User: Which surface of the ribosomal N-acetyltransferase YdaF does this nanobody cover?

Target: MKKVSQHIYVRTLTENDAESLLTLELENRSYFQEFTPLVKDDFFTLPRQIERIQRSRQRIAQDESYMHGIFLNETGALIGTISLSSVERGPIEGAWLGYVLDQRQGGNGYMTEAIRLIIDFAFFELNLHRIEAGVKPSNKGSIRVLEKTGFENEGLNRKKVKINGVWEDHYLFAIIHPDES

Starting nanobody: EVQVVESGGGLVQPGGSLRLSCAASGFTEPFSLYFVAWYRQAPGNQHERVAIISLYSLTQYRDSVKGRFTISRDNAKNTGYLQMNSLKSEDTAVYYCATFKYGYKEDDPDTMYWGQGTQVTVSS

The two are predicted to dock like this:
Amino acid sequence: MKKVSQHIYVRTLTENDAESLLTLELENRSYFQEFTPLVKDDFFTLPRQIERIQRSRQRIAQDESYMHGIFLNETGALIGTISLSSVERGPIEGAWLGYVLDQRQGGNGYMTEAIRLIIDFAFFELNLHRIEAGVKPSNKGSIRVLEKTGFENEGLNRKKVKINGVWEDHYLFAIIHPDES
Amino acid sequence: EVQVVESGGGLVQPGGSLRLSCAASGFTEPFSLYFVAWYRQAPGNQHERVAIISLYSLTQYRDSVKGRFTISRDNAKNTGYLQMNSLKSEDTAVYYCATFKYGYKEDDPDTMYWGQGTQVTVSS
């Protein structure tokens, strides 16, 4: 899958992207850690990023999750990841949105473009009904991006995610398929 | 000021074709960030959505028009289209173009905009 916007495109990662993915994770390790659960040190190795990509492709084939890289149109550089996870079918038709962006690429609207691409894919190609995202209240940048793309804040989930040893409250944001009903 | 204007309606015999246009203007954001949808309303009925085209040109159709109607968009011209083929008497209605963003609200004029409607009549 590849979807193109004005400044960025998103596509499925392949093993050829493993070095770029590792570089993204290494260069942003402290920055991403502010807002995400702790990962083990071996996460920051090439074999683990290859394995992550291989597992991601298997999960796509099984309709369980969809992980994509975010790339600059001008350079082809990998600048982030965006994922739909925990896909549920039947009476739910939902998934969770997660994403990270290279710290140096912030403030340019790239994540706004990526989210719009992925939500379009989720609703019109995957036929999902509802997409949810959790965000730590202190993550003002992520909150603004979710609001700009049409997510609504549905409330506070108390102590939902452990980050740096602390169970953190998270806002629940959701966006709904433009169904007629 | 945002405006949405439909055109292309008219009288046609069963089996005929019409092409509706939806010209949009006055948006503060690019037209490509808006859905385009076609709704129709026959007398005594509620509005029903016939087709929708997404920000990135993905489409969905009401079952009754699948294979006969094609929605499209030209973002450079700020225009949406509905090509209607193999028209039936049941397709007789006023057709409305709507444009909106994710998170739209019907009572918020900054998020959802409607045209005035164009009449389509299919009769022998």
């Amino acid at each position: 899958m590849k979807k193109v916007s004005q400044h960025i495109y998103v596509r499925t990662l392949t093993e050829n992207d493993a070095e770029s993915l590792l570089t993204l994770e290494l260069e942003n390790r402290s920055y991403f850690q502010e807002f995400t659960p702790l990962v083990k040190d071996d996460f920051f190795t090439l074999p683990r990023q290859i394995e992550r990509i291989q597992r991601s492709r298997q999960r796509i084939a099984q309709d369980e999750s969809y992980m994509h890289g975010i790339f600059l149109n001008e350079t082809g550089a990998l600048i982030g990841t965006i994922s739909l996870s925990s896909v549920e079918r039947g009476p739910i038709e939902g998934a969770w949105l997660g994403y990270v962006l290279d710290q140096r690429q912030g403030g340019n609207g790239y994540m706004t473009e990526a989210i719009r691409l992925i939500i379009d894919f989720a609703f019109f190609e995957l036929n999902l009904h509802r997409i949810e995202a959790g965000v730590k209240p202190s993550n003002k940048g992520s909150i603004r991006v979710l609001e700009k793309t049409g997510f609504e804040n549905e409330g506070l989930n108390r102590k939902k995610v452990k980050i740096n040893g602390v169970w953190e409250d998270h806002y629940l944001f959701a966006i709904i398929h433009p169904d007629e009903s | 000021e945002v405006q949405v204007v439909e055109s292309g309606g008219g009288l046609v015999q069963p089996g005929g074709s019409l092409r509706l246009s939806c010209a949009a203007s006055g948006f503060t954001e690019p037209f490509s960030l808006y859905f385009v949808a076609w709704y129709r309303q026959a007398p005594g009925n509620q509005h029903e959505r016939v087709a929708i085209i997404s920000l990135y040109s993905l489409t969905q159709y009401r079952d009754s028009v699948k294979g006969r109607f094609t929605i499209s968009r030209d973002n450079a011209k700020n225009t949406g289209y509905l090509q209607m083929n193999s028209l039936k008497s049941e397709d007789t209605a006023v057709y409305y173009c709507a444009t909106f963003k994710y998170g739209y609200k019907e009572d918020d004029p900054d998020t959802m905009y409607w045209g005035q409607g164009t009449q389509v009549t299919v009769s022998s």

Advisor: It covers the target's helical face from Arg116 to Glu125, nearby Asn127, and the C-terminal stretch around Ile175 and Pro178. The nanobody's CDR2 lies along the helix, with CDR1 and CDR3 also touching the patch. Numbering is sequential along each chain, not by an antibody scheme. All structures and binding outcomes here are computed, not measured.

User: Taking the best design so far as the baseline, what does the replacement E106P do?

Advisor: It gives a large predicted gain and is carried forward. Neither Glu106 nor Pro106, in the binder's CDR3, holds a steady contact with the target, so contacts don't explain this. Proline restricts the backbone and may settle the loop into a useful shape.

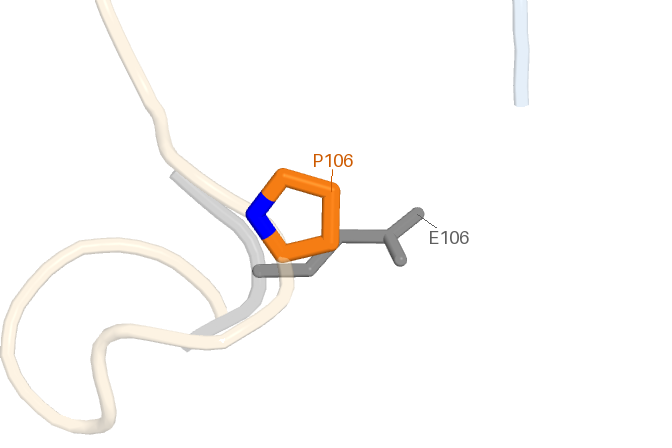
E106P is shown with the old side chain gray and the new one orange; target residues, blue in close-ups, are too distant to appear. Only one of the repeated predictions is pictured each time, with dashes for its possible hydrogen bonds; the text follows the consensus of the predictions, so the two can differ.

User: What about L55T, Y56S and Q60K together in CDR2?

Advisor: Predicted affinity falls sharply, and the candidate has no reliable bound position. In the baseline, binder Tyr56 hydrogen-bonds to target Ser5 and lies against Arg116, Leu117 and Asp120, while binder Leu55 only grazes the helix. Binder Gln60 rests on target Phe124 and hydrogen-bonds to Asn127, His177 and the Phe123 backbone. Serine probably cannot cover what tyrosine does, but the three effects aren't separable.

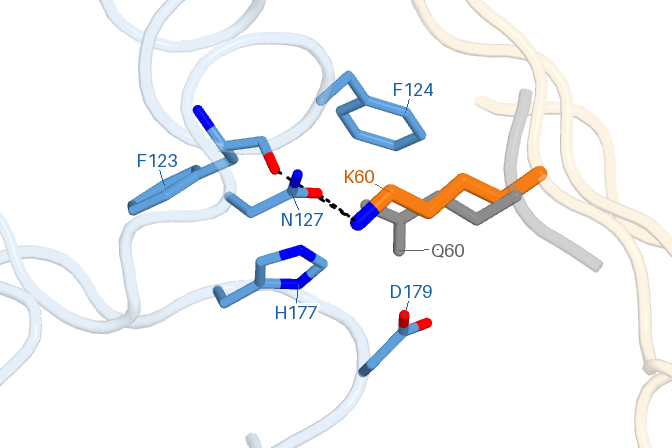
Q60K is shown with target Phe123, Phe124, Asn127, His177 and Asp179.

User: How does Y102W fare?

Advisor: It comes out far behind in the prediction. Tyr102, in the binder's CDR3, sits against a hydrophobic cluster of target Ile119, Phe123 and Ile175. Tryptophan's double ring may be too bulky there, though the complex is too uncertain to show its contacts.

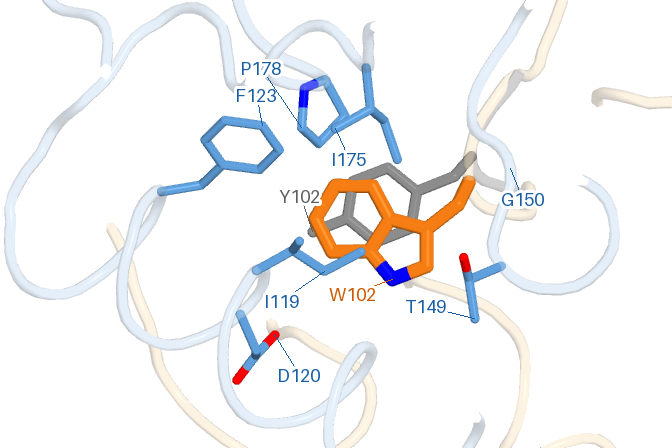
Y102W appears among target residues including Ile119, Phe123 and Ile175.

User: And Y56P, T59S and Y102F?

Advisor: That is a large predicted loss, with no dependable placement. In the binder, proline removes the Tyr56 ring from the target helix and constrains CDR2, while phenylalanine drops the Tyr102 hydroxyl. Binder Thr59 only brushes target Phe124. Proline looks the most disruptive, but this candidate doesn't isolate it.

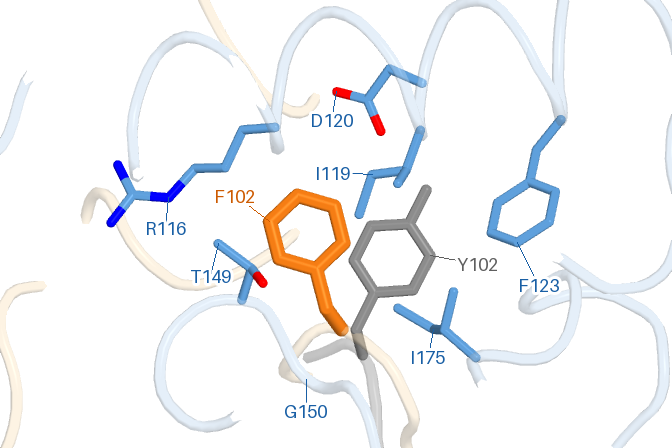
Y102F is drawn with target residues including Ile119, Asp120, Phe123 and Ile175.

User: What happens with I52Y, Q60M and Y102L?

Advisor: Predicted affinity drops steeply, and the binding geometry is unresolved. Ile52, in the binder's CDR2, normally touches target Phe124 and Pro178, where tyrosine could crowd it. Methionine lacks the hydrogen-bonding amide of binder Gln60, and leucine lacks the flat ring of Tyr102. Any of these could contribute.

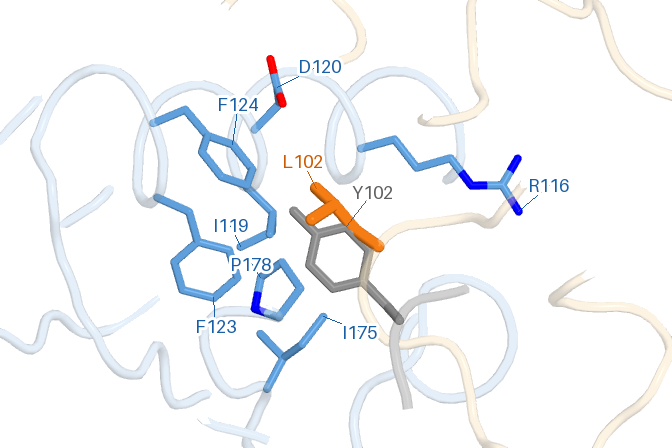
Y102L is shown near target residues including Ile119, Phe123, Ile175 and Pro178.

User: What does Q60K do alone?

Advisor: It comes out behind in the prediction. Binder Lys60 keeps the contact with target Phe124 and the hydrogen bond to Asn127, but loses those to His177 and the Phe123 backbone. Lysine only donates hydrogen bonds, whereas glutamine also accepts them, which may matter in this setting. Binder Ile52 also leaves target Pro178. Binder Tyr102 picks up target Asp120 and Pro178, apparently without making up the difference.

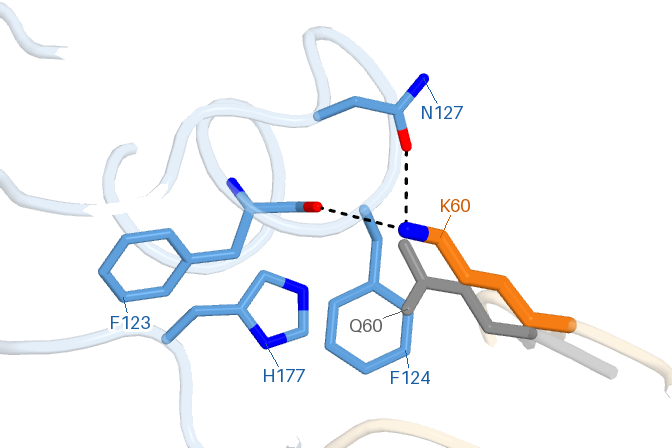
Q60K appears beside target Phe123, Phe124, Asn127 and His177.

User: How about L33I, F100Y and G103L?

Advisor: The predicted loss is large. In the baseline, binder Leu33 in CDR1 leans on target Arg116. In CDR3, Phe100 meets target Pro178, and Gly103 skims target Gly150 and Glu152. Replacing glycine adds bulk and limits backbone freedom, which might distort the loop, but without a trustworthy complex the cause stays open.

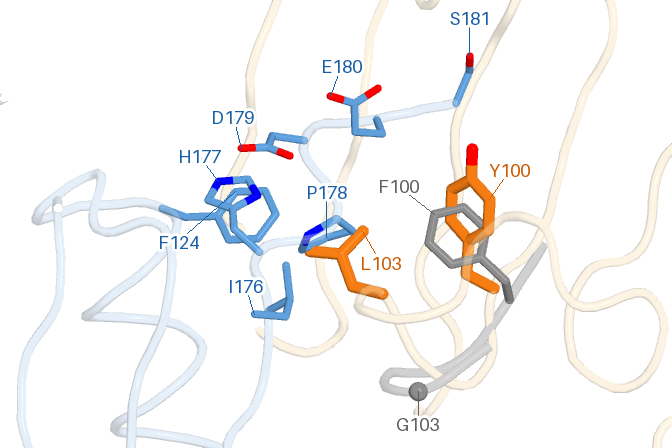
G103L and F100Y are overlaid on the baseline's pose, with target Phe124 and Ile176 through Ser181.

User: And L33D by itself?

Advisor: Predicted affinity falls a long way. Aspartate could in principle pair with target Arg116, yet binder Asp33 hardly reaches it. Leucine's packing seems to be given up with no salt bridge in return, although binder Tyr102 gains a contact with target Pro178.

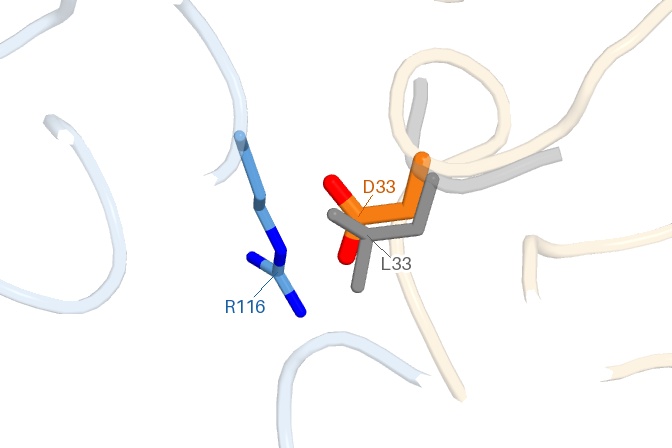
L33D is shown with target Arg116.

User: What does the prediction make of I52L?

Advisor: It puts the candidate far behind, with no convincing bound arrangement. Leucine matches isoleucine in size but branches differently, so the fit against target Phe124 and Pro178 may depend on shape as well as hydrophobicity.

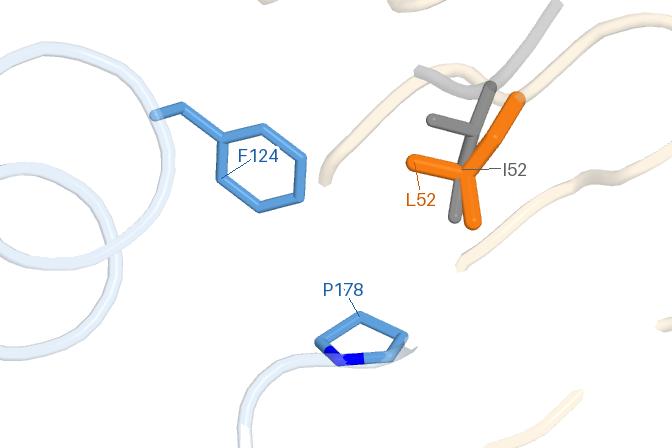
I52L is drawn with target Phe124 and Pro178.

User: What about Y102K?

Advisor: It brings a large predicted loss, and its contacts can't be assigned. A flexible, charged side chain plausibly suits target Ile119, Phe123 and Ile175 poorly. Since tryptophan also loses, both size and chemistry seem to count here.

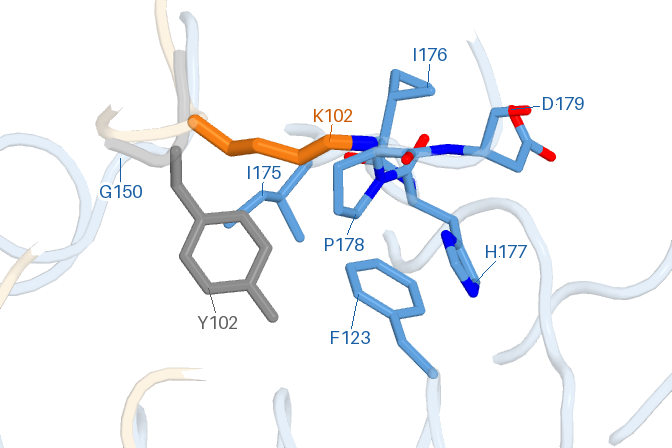
Y102K is overlaid on the baseline's pose, near target residues including Phe123, Ile175 and Pro178.

User: How does S54V do?

Advisor: Predicted affinity falls heavily. Ser54, in the binder's CDR2, hydrogen-bonds to target Asp120 and touches Phe124. Valine removes the hydroxyl and adds nonpolar bulk near a carboxylate, a likely cause, though the candidate's own placement is uncertain.

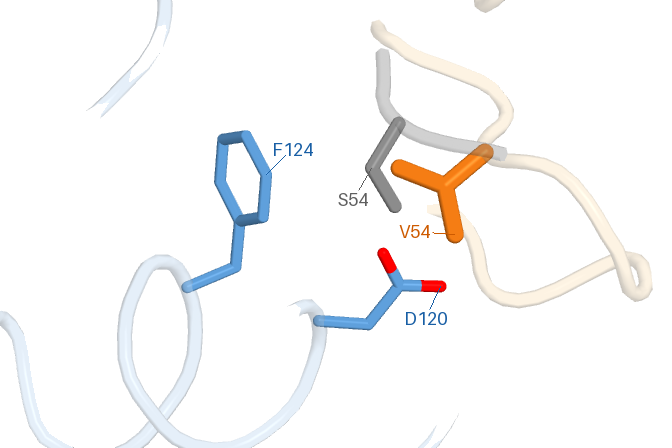
S54V appears with target Asp120 and Phe124.

User: And Q60F?

Advisor: This candidate trails far behind in the prediction and finds no clear binding position. A phenyl ring might pack against target Phe124, but it cannot replace glutamine's hydrogen bonds to Asn127, His177 and the Phe123 backbone.

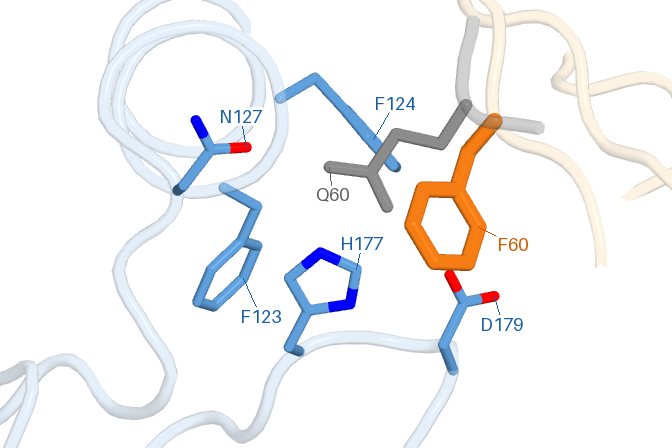
Q60F is shown with target Phe123, Phe124, Asn127, His177 and Asp179.

User: What follows from Y56K?

Advisor: A large predicted loss follows, again without a reliable complex. The binder gives up the ring that spans target Arg116, Leu117 and Asp120, and lysine may put positive charge near Arg116. This fits the losses of the candidates carrying serine or proline here.

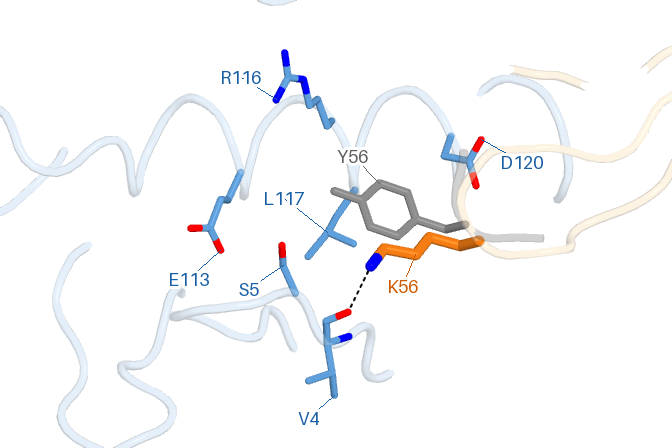
Y56K is drawn with target Val4, Ser5, Glu113, Arg116, Leu117 and Asp120.

User: What about L33D, F35L and Q60K together?

Advisor: Predicted affinity rises, and this candidate becomes the baseline. Binder Asp33 now forms a salt bridge with target Arg116. In CDR1, Leu35 keeps phenylalanine's contact with target Phe124 but not Pro178. Binder Lys60 rests on target Phe124 and hydrogen-bonds to Asn127 and the Phe123 backbone, though not His177.

Elsewhere, binder Leu55 settles against target Arg116 and bonds through its backbone to Asp120, binder Tyr56 gains packing with target Ser5, and binder Ile52 leaves target Pro178. L33D and Q60K each lose alone, so their effects depend on context. The smaller Leu35 may let the binder sit differently on the helix, but no candidate isolates F35L.

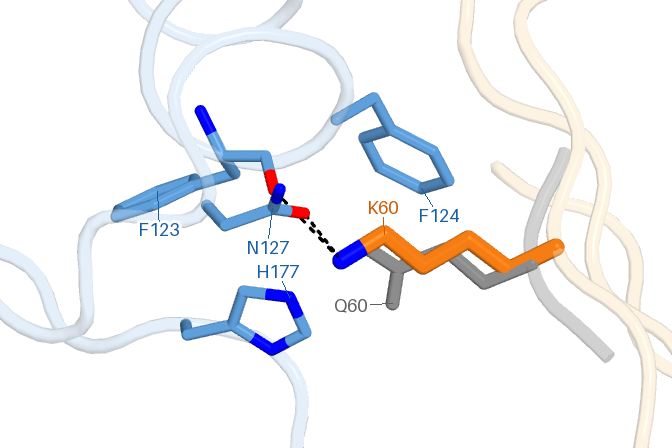
Q60K is shown beside target Phe123, Phe124, Asn127 and His177.

User: From that baseline, what do L35W, L55K and S57Y do?

Advisor: They come out far behind in the prediction, leaving the binder's position in doubt. Tryptophan may crowd target Phe124, where binder Leu35 sits. Lysine replaces a leucine lying against target Arg116, risking repulsion. Ser57, in the binder's CDR2, only grazes target Asp120, and tyrosine is much larger. The blame can't be divided among them.

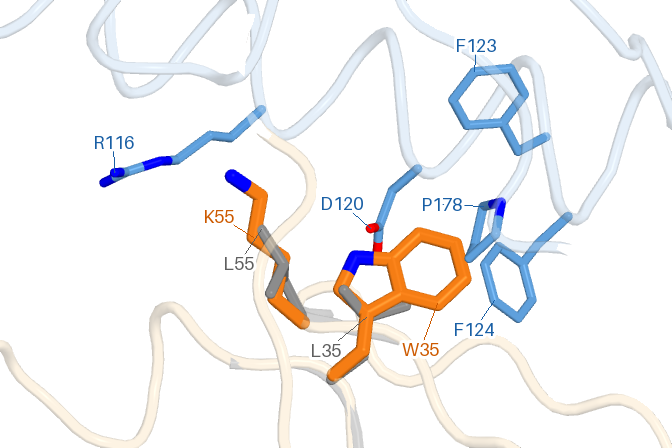
L35W and L55K are overlaid on the baseline's pose, with target Arg116, Asp120, Phe123, Phe124 and Pro178.

User: Which design is best overall?

Advisor: The one carrying L33D, F35L, Q60K and E106P. It shows a large predicted gain over the start, and its modelled interface is moderately confident.

Final nanobody: EVQVVESGGGLVQPGGSLRLSCAASGFTEPFSDYLVAWYRQAPGNQHERVAIISLYSLTKYRDSVKGRFTISRDNAKNTGYLQMNSLKSEDTAVYYCATFKYGYKPDDPDTMYWGQGTQVTVSS

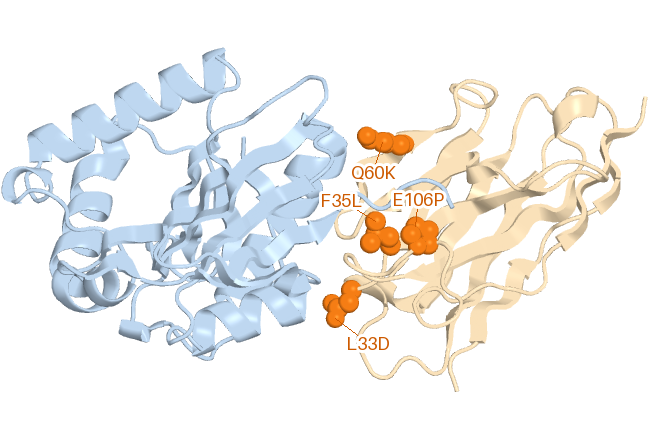
The whole final complex has the target in pale blue and the binder in pale orange, with L33D, F35L, Q60K and E106P as orange spheres.

User: So what does this target want from a binder?

Advisor: The predictions favor hydrophobic cover for target Phe124, supplied by binder Leu35, Ile52 and Leu58. They favor two binder tyrosines, Tyr56 along the helix and Tyr102 against target Ile119, Phe123 and Ile175. In the final design, Tyr102 also hydrogen-bonds to target Asp120, as does the binder's small, polar Ser54.

At the edges, they favor a hydrogen-bond donor at binder position 60, facing target Asn127 and the Phe123 backbone, and binder Asp33 opposite target Arg116. However, Asp33 and Lys60 come out ahead only in the combination with Leu35. Binder Pro106 is favored without any steady contact.

They disfavor replacing either tyrosine, changing the branching at binder position 52, putting nonpolar side chains at 54 or 60, and adding either Asp33 or Lys60 alone.